# Substitutions in a minibinder against L-aspartate dehydrogenase

How can a small protein cover a surface that mixes charged side chains, exposed backbone and small nonpolar patches? Every polar group it buries gives up water and needs a suitable partner in return. That is the problem posed by this site on L-aspartate dehydrogenase from Micrococcales, and the binder facing it is a 79-residue minibinder.

Target sequence: MHVHGDVYPDLMRPEAEVTTVAMIGFGAIGRHVSRLLSPEISSGRLRLTALVRNLDKHAEHRDLGADLIQVESPEDPRWADLAPAAVVECAGVPAAETYGPAVVDAGIPFVLTSVGALADRPTRRSLLAGPGDLHVTNGAIGGLDVLEAAAQAQALETVSITTSKAPGGLIQSWMPAEEVRRLTELTPEDGPSTIFTGSPAEAIVKFPANVNITVALAWATRGLGFDADADDELMETALRRTCVEIRADPRQKYSHHEITATGEAGDFAFSISSTPSPENPATSGLTAISVTRTLRACLEGLRRR

Starting binder sequence: LQELLDEAESYFEPSQSYGLELMAEAKALARAGDLEGAQKKIYKADDYVEESGSFSSEVAYIILDLFKKINARINELKQ

This is the structural model for those sequences.
């Protein structure tokens, strides 16, 4: 009997209790996620490495418990040397499109914050095709666990979301001057005004600010796909079937979302108003909370393997 | 520098008031010679464009590329 150059897996696991997570981005969402992960980071069970485009941008935030490295592309050697157990994306749809396929192709679990990336069919197919699992976050909405289960049981017939915002936050450059004037002149006494009704596919074109929540609802309620091709086809249908309404409401302080659904499983209504992120008022503070929950569930699943 | 700032600002929608405020502040600070202050506003605008989901993928890419050029120009001027 001679000594084998390899050691047994249990005996050769240096730092087996430390899990490395890569984070793409370190903006308002990423920093909030980093603060929420403080228990795991401070205990030494989690090492968080944030991949950023510009280290100087983040100079004032280097003490939040994440290590920051500057990365130019998904082919960067420092990315490959990191060997993360999971990757969480906190940097927008372009970053999800750029890095996401490489992550899943490498067999690494990918936690997607910029859920709107799933509306682009080539990107969605790439994210679903790899051996790495895709974990889609709920973003700034909720009730999706109930609706997902009901959709998978083929027990949903209608799914709708109504988003209400202050009129000034809804004005787009494609709007006729007459509509812009009408919205600017809305008063609380006039009450809310519906400015859009359509599918997620139509809403994404006209109202980019609603893309993540609309796509998240469509994804969650697509039904049950047994493989990537089936999930892709179910999503194409969901992007046309889901009903989206956008209201201008002069009394609305924050974005307000009402999700309704009906079918054999029942009638459902969820109402969500969340406070804006203090660091980025265009983003819900709930987004990072949702991302952190999804990441924790992903990491728990990896420990059981 | 002002030409790059004006170009980047032109991609913002009227509804994107937070972003427009950041751009206006960056432009004012740059005109006043406060290049470091202007750059901090551009860093915040960069976060906004990256994270808000308020921009199509194409528009976000264009603005973020312009911010890269603006930062390079500011760094040259600080030397």
């Amino acid at each position: 009997m001679h000594v084998h150059g390899d050691v047994y897996p249990d005996l050769m696991r240096p730092e087996a209790e430390v899990t490395t997570v890569a984070m793409i981005g370190f903006g308002a969402i990423g920093r909030h996620v980093s603060r929420l992960l403080s228990p795991e980071i401070s205990s030494g069970r989690l090492r968080l490495t944030a991949l950023v485009r510009n280290l100087d941008k983040h100079a004032e935030h280097r003490d939040l418990g994440a290590d920051l490295i500057q990365v130019e592309s998904p082919e960067d050697p420092r990315w490959a040397d990191l060997a993360p157990a999971a990757v969480v994306e906190c940097a927008g749809v372009p970053a999800a499109e750029t890095y996401g396929p490489a992550v899943v192709d490498a067999g690494i679990p990918f936690v997607l914050t910029s859920v709107g990336a799933l509306a682009d069919r080539p990107t969605r197919r790439s994210l679903l095709a790899g051996p790495g699992d895709l974990h889609v976050t709920n973003g700034a909405i909720g009730g999706l666990d109930v609706l997902e289960a009901a959709a998978q049981a083929q027990a949903l017939e209608t799914v709708s979301i109504t988003t209400s915002k202050a009129p000034g936050g809804l004005i787009q450059s494609w709007m006729p001057a007459e509509e812009v004037r009408r919205l600017t002149e809305l008063t609380p006494e006039d009450g809310p005004s519906t400015i859009f009704t359509g599918s997620p596919a139509e809403a994404i074109v006209k109202f980019p600010a609603n893309v993540n929540i609309t796509v998240a609802l469509a994804w969650a309620t697509r039904g049950l796909g047994f493989d990537a091709d089936a999930d892709d086809e179910l999503m194409e249908t969901a992007l046309r079937r889901t009903c989206v309404e956008i209201r201008a409401d002069p009394r609305q302080k924050y974005s307000h979302h009402e999700i309704t659904a009906t079918g054999e499983a029942g009638d459902f209504a969820f109402s969500i108003s969340s406070t804006p992120s203090p660091e980025n008022p265009a983003t819900s503070g709930l987004t990072a909370i949702s991302v952190t929950r999804t990441l924790r569930a992903c990491l728990e699943g990896l420990r059981r393997r | 520098l002002q030409e790059l700032l004006d170009e980047a600002e032109s991609y913002f929608e009227p509804s994107q008031s937070y972003g427009l405020e950041l751009m206006a502040e960056a432009k004012a600070l740059a005109r006043a010679g406060d290049l470091e202050g202007a750059q901090k506003k551009i860093y915040k605008a960069d976060d906004y464009v990256e994270e808000s989901g308020s921009f199509s993928s194409e528009v976000a890419y264009i603005i973020l590329d312009l911010f890269k050029k603006i930062n390079a120009r500011i760094n040259e001027l600080k030397q």

All structures and effects on binding described here are computed, not measured. Each mutant is compared with the parent sequence, meaning the best design up to that point, and every substitution is in the binder.

## Glu51 to Arg

Q: What happens when the charge at position 51, in the binder's third helix, is reversed?

A: The substitution is predicted to be severely damaging, and the parent sequence stays. Glu51 lies against target Gly27, Ala28 and Ile29 and hydrogen-bonds to their backbone. A target helix begins here, and the exposed amide groups at such a spot generally suit a carboxylate. Arginine keeps only the contact with Ile29, probably because it cannot accept those hydrogen bonds. Binder Asp47 also loses its salt bridge to target Lys57.

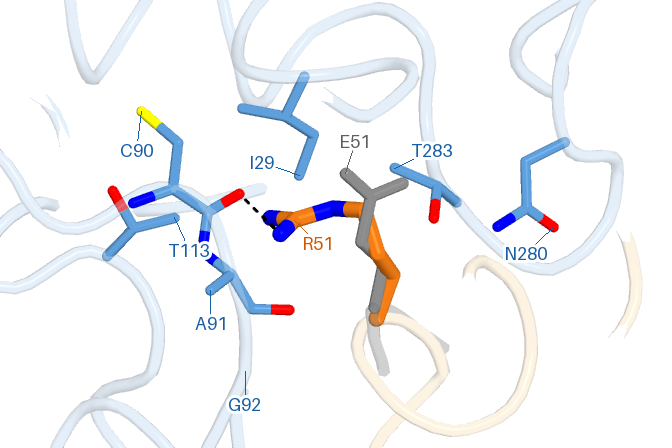
Glu51 to Arg, with the old side chain in gray, the new one in orange and target residues, including Ile29, Ala91 and Asn280, in blue. Dashes in these pictures mark polar contacts in a single prediction; the description keeps to bonds found in a majority of the models.

## Glu50 to Lys and Glu51 to Arg

Q: How does the binder fare with both neighboring glutamates made basic?

A: This mutant scores far below the parent sequence and is dropped. In the parent, Glu50 forms salt bridges with target Arg53 and Lys57 and rests against Ala91. Lysine would plausibly be repelled there, but the mutant cannot be placed reliably on the target. Since Arg51 is already very damaging in the model, the share due to Lys50 is unknown.

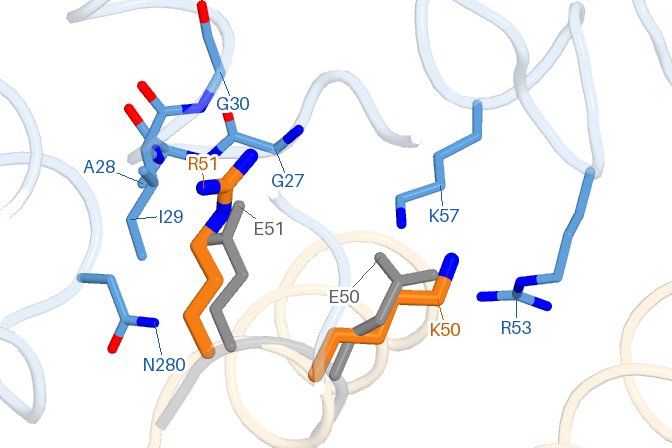
Glu50 to Lys and Glu51 to Arg, overlaid on the parent's pose, with target residues including Ile29, Arg53 and Lys57.

## Gln16 to His and Gln39 to Arg

Q: What follows from replacing a loop glutamine and another in helix 3?

A: The pair is predicted to be tolerated, with no gain, so the parent sequence is kept. Neither position makes a lasting contact with the target before or after, which probably explains the indifference.

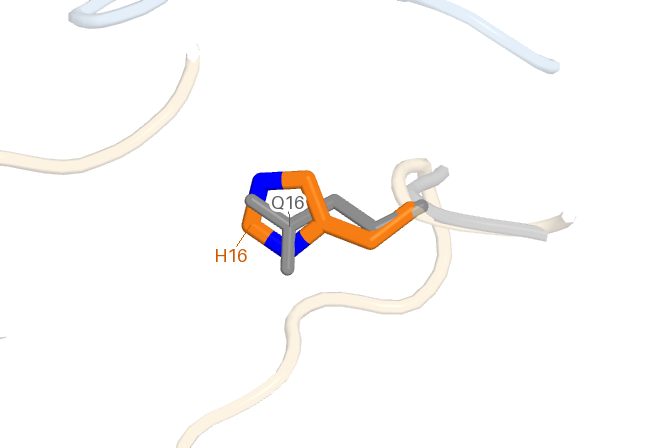
Gln16 to His, with no target residue near enough to be drawn.

## Tyr43 to Gly

Q: What is the effect of removing this side chain from helix 3?

A: The modelled interaction gets weaker, and tyrosine stays. Tyr43 lies against target Asp56 and Lys57, whereas glycine only grazes Lys57. Binder Pro14 also loses contact with target Ile171. The missing ring surface is a likely cause, although glycine may also loosen the helix.

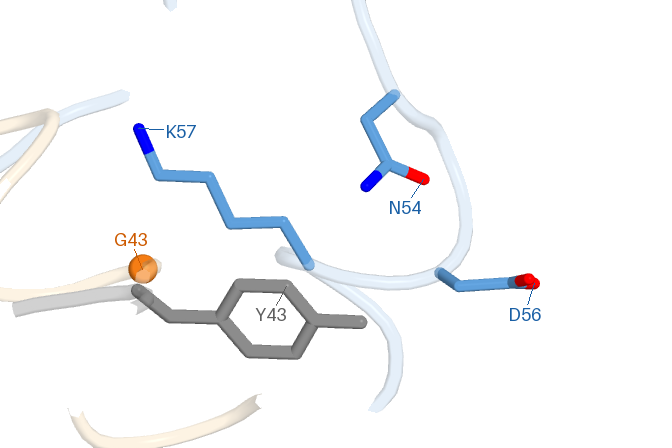
Tyr43 to Gly beside target Asn54, Asp56 and Lys57.

## Tyr18 to His and Glu50 to Lys

Q: How does histidine in helix 2 combine with lysine at position 50?

A: Together they are expected to reduce affinity sharply, and neither is kept. In the parent, Tyr18 sits against target Pro281, while Glu50 pairs with target Arg53 and Lys57. The mutant has no trustworthy bound arrangement from which to read new contacts. Charge repulsion would fit both mutants carrying Lys50, but neither isolates it.

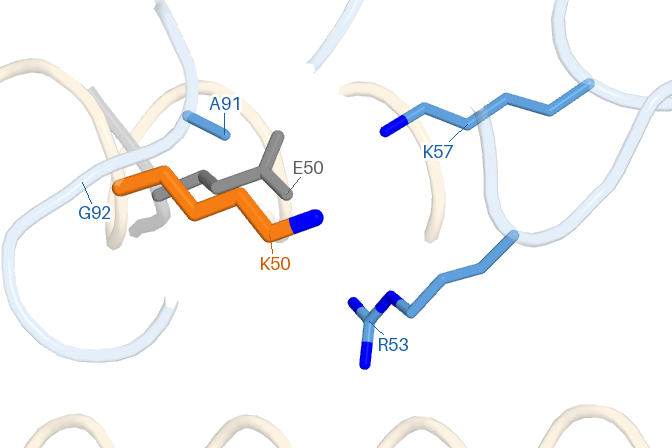
Glu50 to Lys with target Arg53, Lys57, Ala91 and Gly92.

## Asp46 to Pro and Gly53 to Trp

Q: What do a proline in helix 3 and a tryptophan in the following loop do?

A: They are predicted to diminish binding greatly, so the parent sequence stands. Asp46 forms salt bridges with target Arg53 and Lys57, and binder Gly53 lightly brushes target Pro208, Ala209 and Val211. How the mutant would sit is uncertain. Proline removes a charge and may kink the helix, while tryptophan may not fit in the loop; either could be responsible.

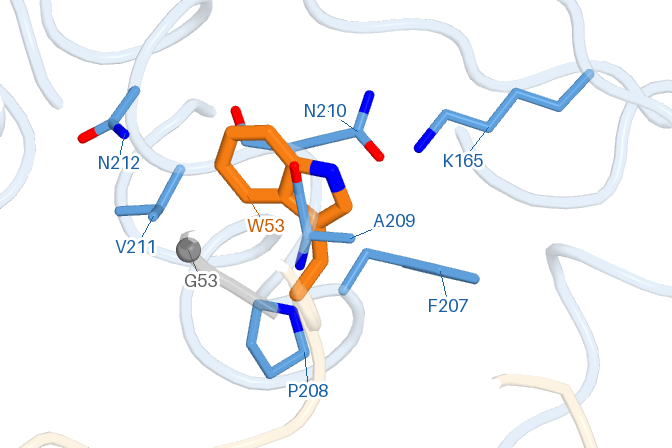
Gly53 to Trp, overlaid on the parent's pose, with target residues including Pro208, Ala209 and Val211.

## Ser57 to Val

Q: What comes of exchanging a small polar side chain in helix 4 for a nonpolar one?

A: The mutant scores about level with the parent sequence and is not adopted. Serine's hydrogen bond to target Glu97 gives way to valine's contact with target Val93, and binder Pro14 loses its contact with target Ile171. The new nonpolar contact may roughly offset the losses.

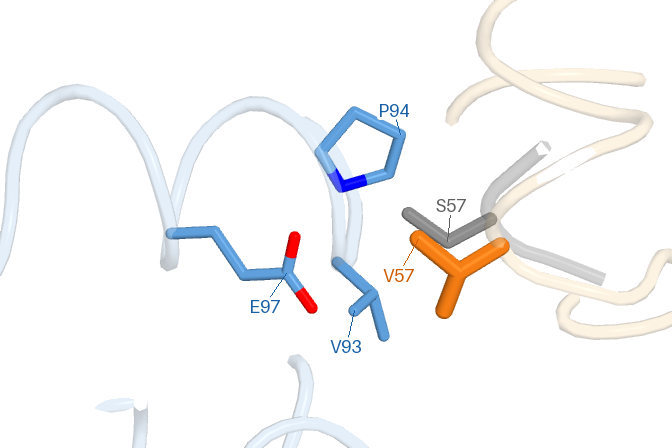
Ser57 to Val near target Val93, Pro94 and Glu97.

## Leu64 to Phe

Q: How does the design respond to an aromatic ring further along helix 4?

A: Phenylalanine is predicted to boost binding, and this mutant becomes the parent sequence. Leu64 hardly reaches target Arg53, but Phe64 rests against it. A flat ring is a good partner for an arginine side chain, which may explain a gain that comes even though binder Glu50 loses its salt bridge to target Lys57.

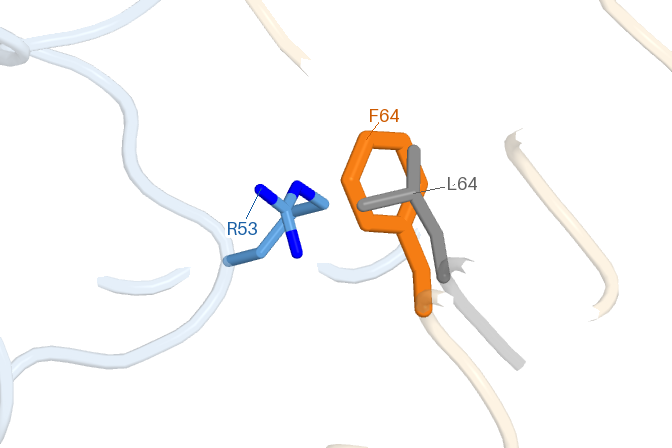
Leu64 to Phe beside target Arg53.

## Gln16 to Asp and Tyr18 to Trp

Q: What happens with an acid at position 16 and a larger ring at position 18?

A: The modelled interaction gets stronger, and both substitutions join Phe64 in the parent sequence. Tyr18 contacts target Pro281, while Trp18 covers Asn280 as well. Position 16 still has no persistent target contact. Elsewhere, binder Ser15 gains contact with target Leu170, and binder Ser54 loses contact with target Ala209. The broader ring is a plausible cause, but its effect is not separated from that of Asp16.

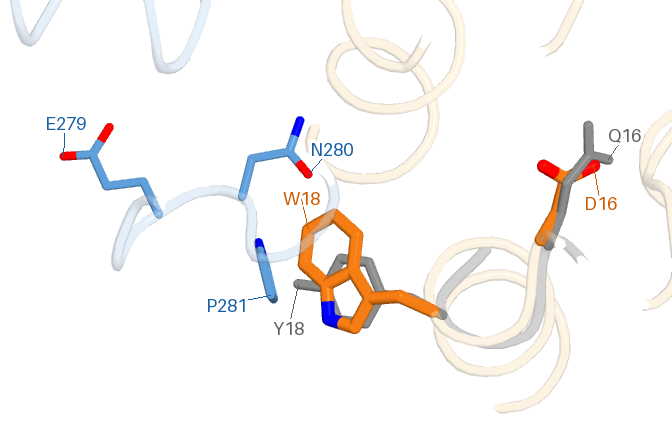
Tyr18 to Trp and Gln16 to Asp, with target Glu279, Asn280 and Pro281.

## Trp18 to Tyr and Ser52 to Thr

Q: What if tyrosine returns while position 52, in helix 3, gains a methyl group?

A: Predicted binding is about unchanged, and the parent sequence keeps Trp18 and Ser52. Tyr18 gives up target Asn280 but holds Pro281. Thr52 skims target Ala282 as well as Ala209, which serine already brushes, and binder Ser54 regains its contact with Ala209. These small gains may compensate for the smaller ring, or Trp18 may matter less than its contacts suggest.

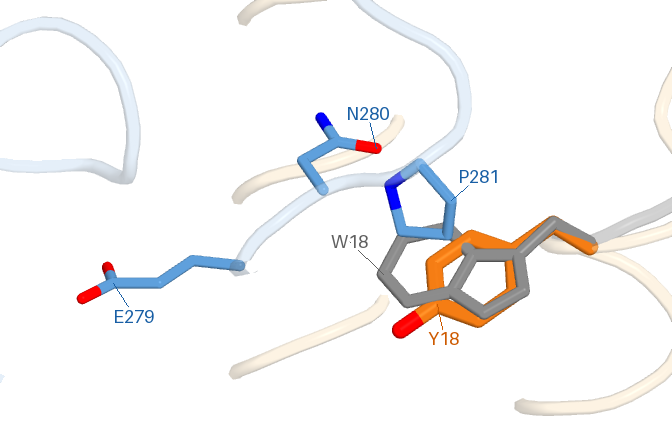
Trp18 to Tyr with target Glu279, Asn280 and Pro281.

## Tyr43 to Gln and Tyr61 to Phe

Q: What results when one tyrosine becomes an amide and another loses its hydroxyl?

A: This mutant scores below the parent sequence and is set aside. Gln43 still contacts target Lys57 but no longer Asp56, and the salt bridge from binder Lys40 to target Glu60 disappears. In helix 4, Phe61 stays against target Pro94 but lacks tyrosine's hydrogen bonds to the Pro94 backbone and to Thr98. Either substitution could account for the decline.

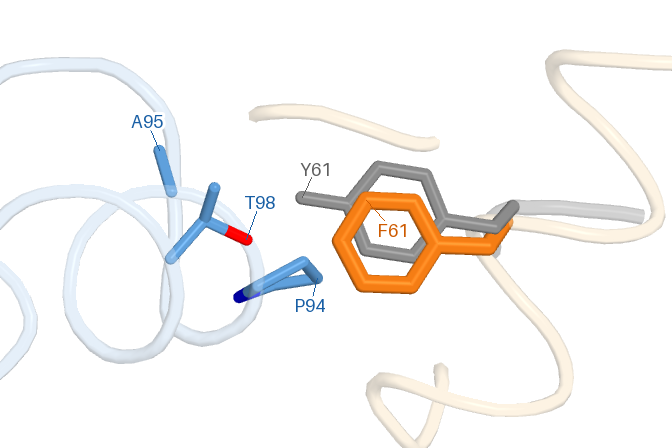
Tyr61 to Phe near target Pro94, Ala95 and Thr98.

## Ser15 to Arg

Q: How does a long, charged side chain fare at this loop position?

A: Arginine is predicted to be tolerated, without advantage, so serine stays. Ser15 nestles against target Gly169, Leu170 and Ile171. Arg15 loses that packing and a side-chain hydrogen bond to the Ile171 backbone, and instead lies against target Gln172 and Pro208. The backbone-to-backbone bond with Ile171 and a hydrogen bond to Gln172 persist, which may be why little changes.

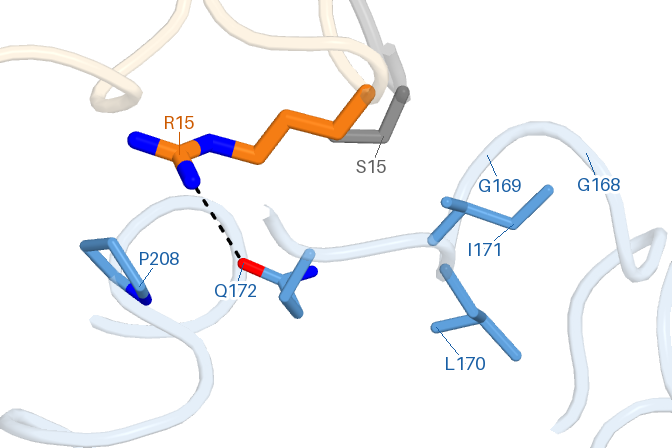
Ser15 to Arg with target residues including Leu170, Ile171, Gln172 and Pro208.

## Pro14 to Val

Q: What does valine do in place of the adjacent loop proline?

A: Expected affinity stays about the same, and the parent sequence is retained. Pro14 touches target Ile171 and Gln172, whereas valine touches only Ile171. Binder Ser15 also loses its backbone-to-backbone bond with Ile171, suggesting that this bond is not essential by itself.

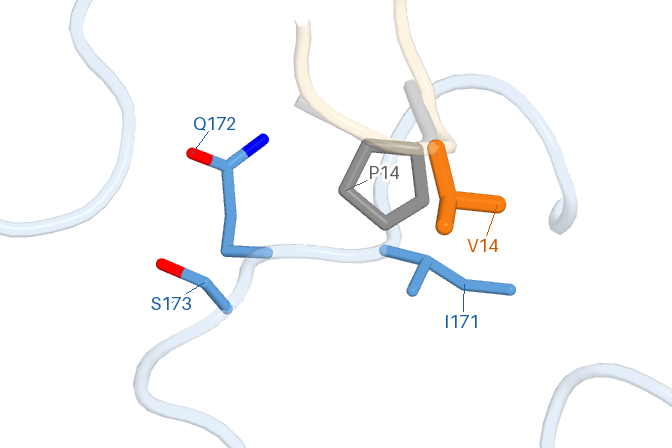
Pro14 to Val beside target Ile171, Gln172 and Ser173.

## Ser57 to Val alongside Asp16, Trp18 and Phe64

Q: How does valine at position 57 behave in the present parent sequence?

A: The modelled interaction again holds steady, and serine is kept. Here Ser57 touches target Pro94 and hydrogen-bonds to Glu97. Valine loses the bond but lies against target Val93, Pro94 and Glu97, apparently an even exchange.

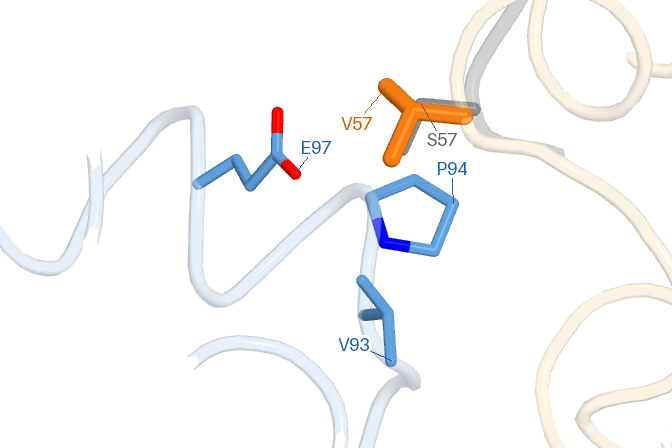
Ser57 to Val with target Val93, Pro94 and Glu97.

## The resulting design

The best design carries Gln16 to Asp, Tyr18 to Trp and Leu64 to Phe. It scores far above the starting binder, and its interface is predicted with confidence.

Final binder sequence: LQELLDEAESYFEPSDSWGLELMAEAKALARAGDLEGAQKKIYKADDYVEESGSFSSEVAYIIFDLFKKINARINELKQ

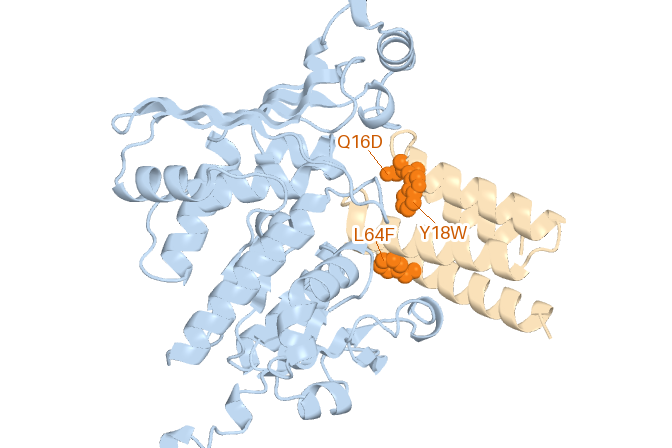
The whole final complex, with the target in pale blue, the binder in pale orange and the substituted side chains Asp16, Trp18 and Phe64 as orange spheres.

## What this target wants from a binder

The predictions favor an acidic face on binder helix 3. Glu51 meets the target backbone at Ala28 and Ile29, while binder Asp46, Asp47 and Glu50 pair with the target's basic patch of Arg31, Arg53 and Lys57.

Around this face, they favor aromatic side chains. Single substitutions support Phe64 against target Arg53, and Tyr43 against target Asp56 and Lys57. The evidence for Tyr61 at target Pro94 and Thr98, and for tryptophan or tyrosine at position 18 over target Pro281, comes only from paired substitutions.

Binder positions 14, 15 and 57 touch the target but accept the alternatives tried. The predictions argue against arginine at position 51 and glycine at position 43. With less certainty about the individual cause, they also argue against lysine at position 50 and the combination of Pro46 with Trp53.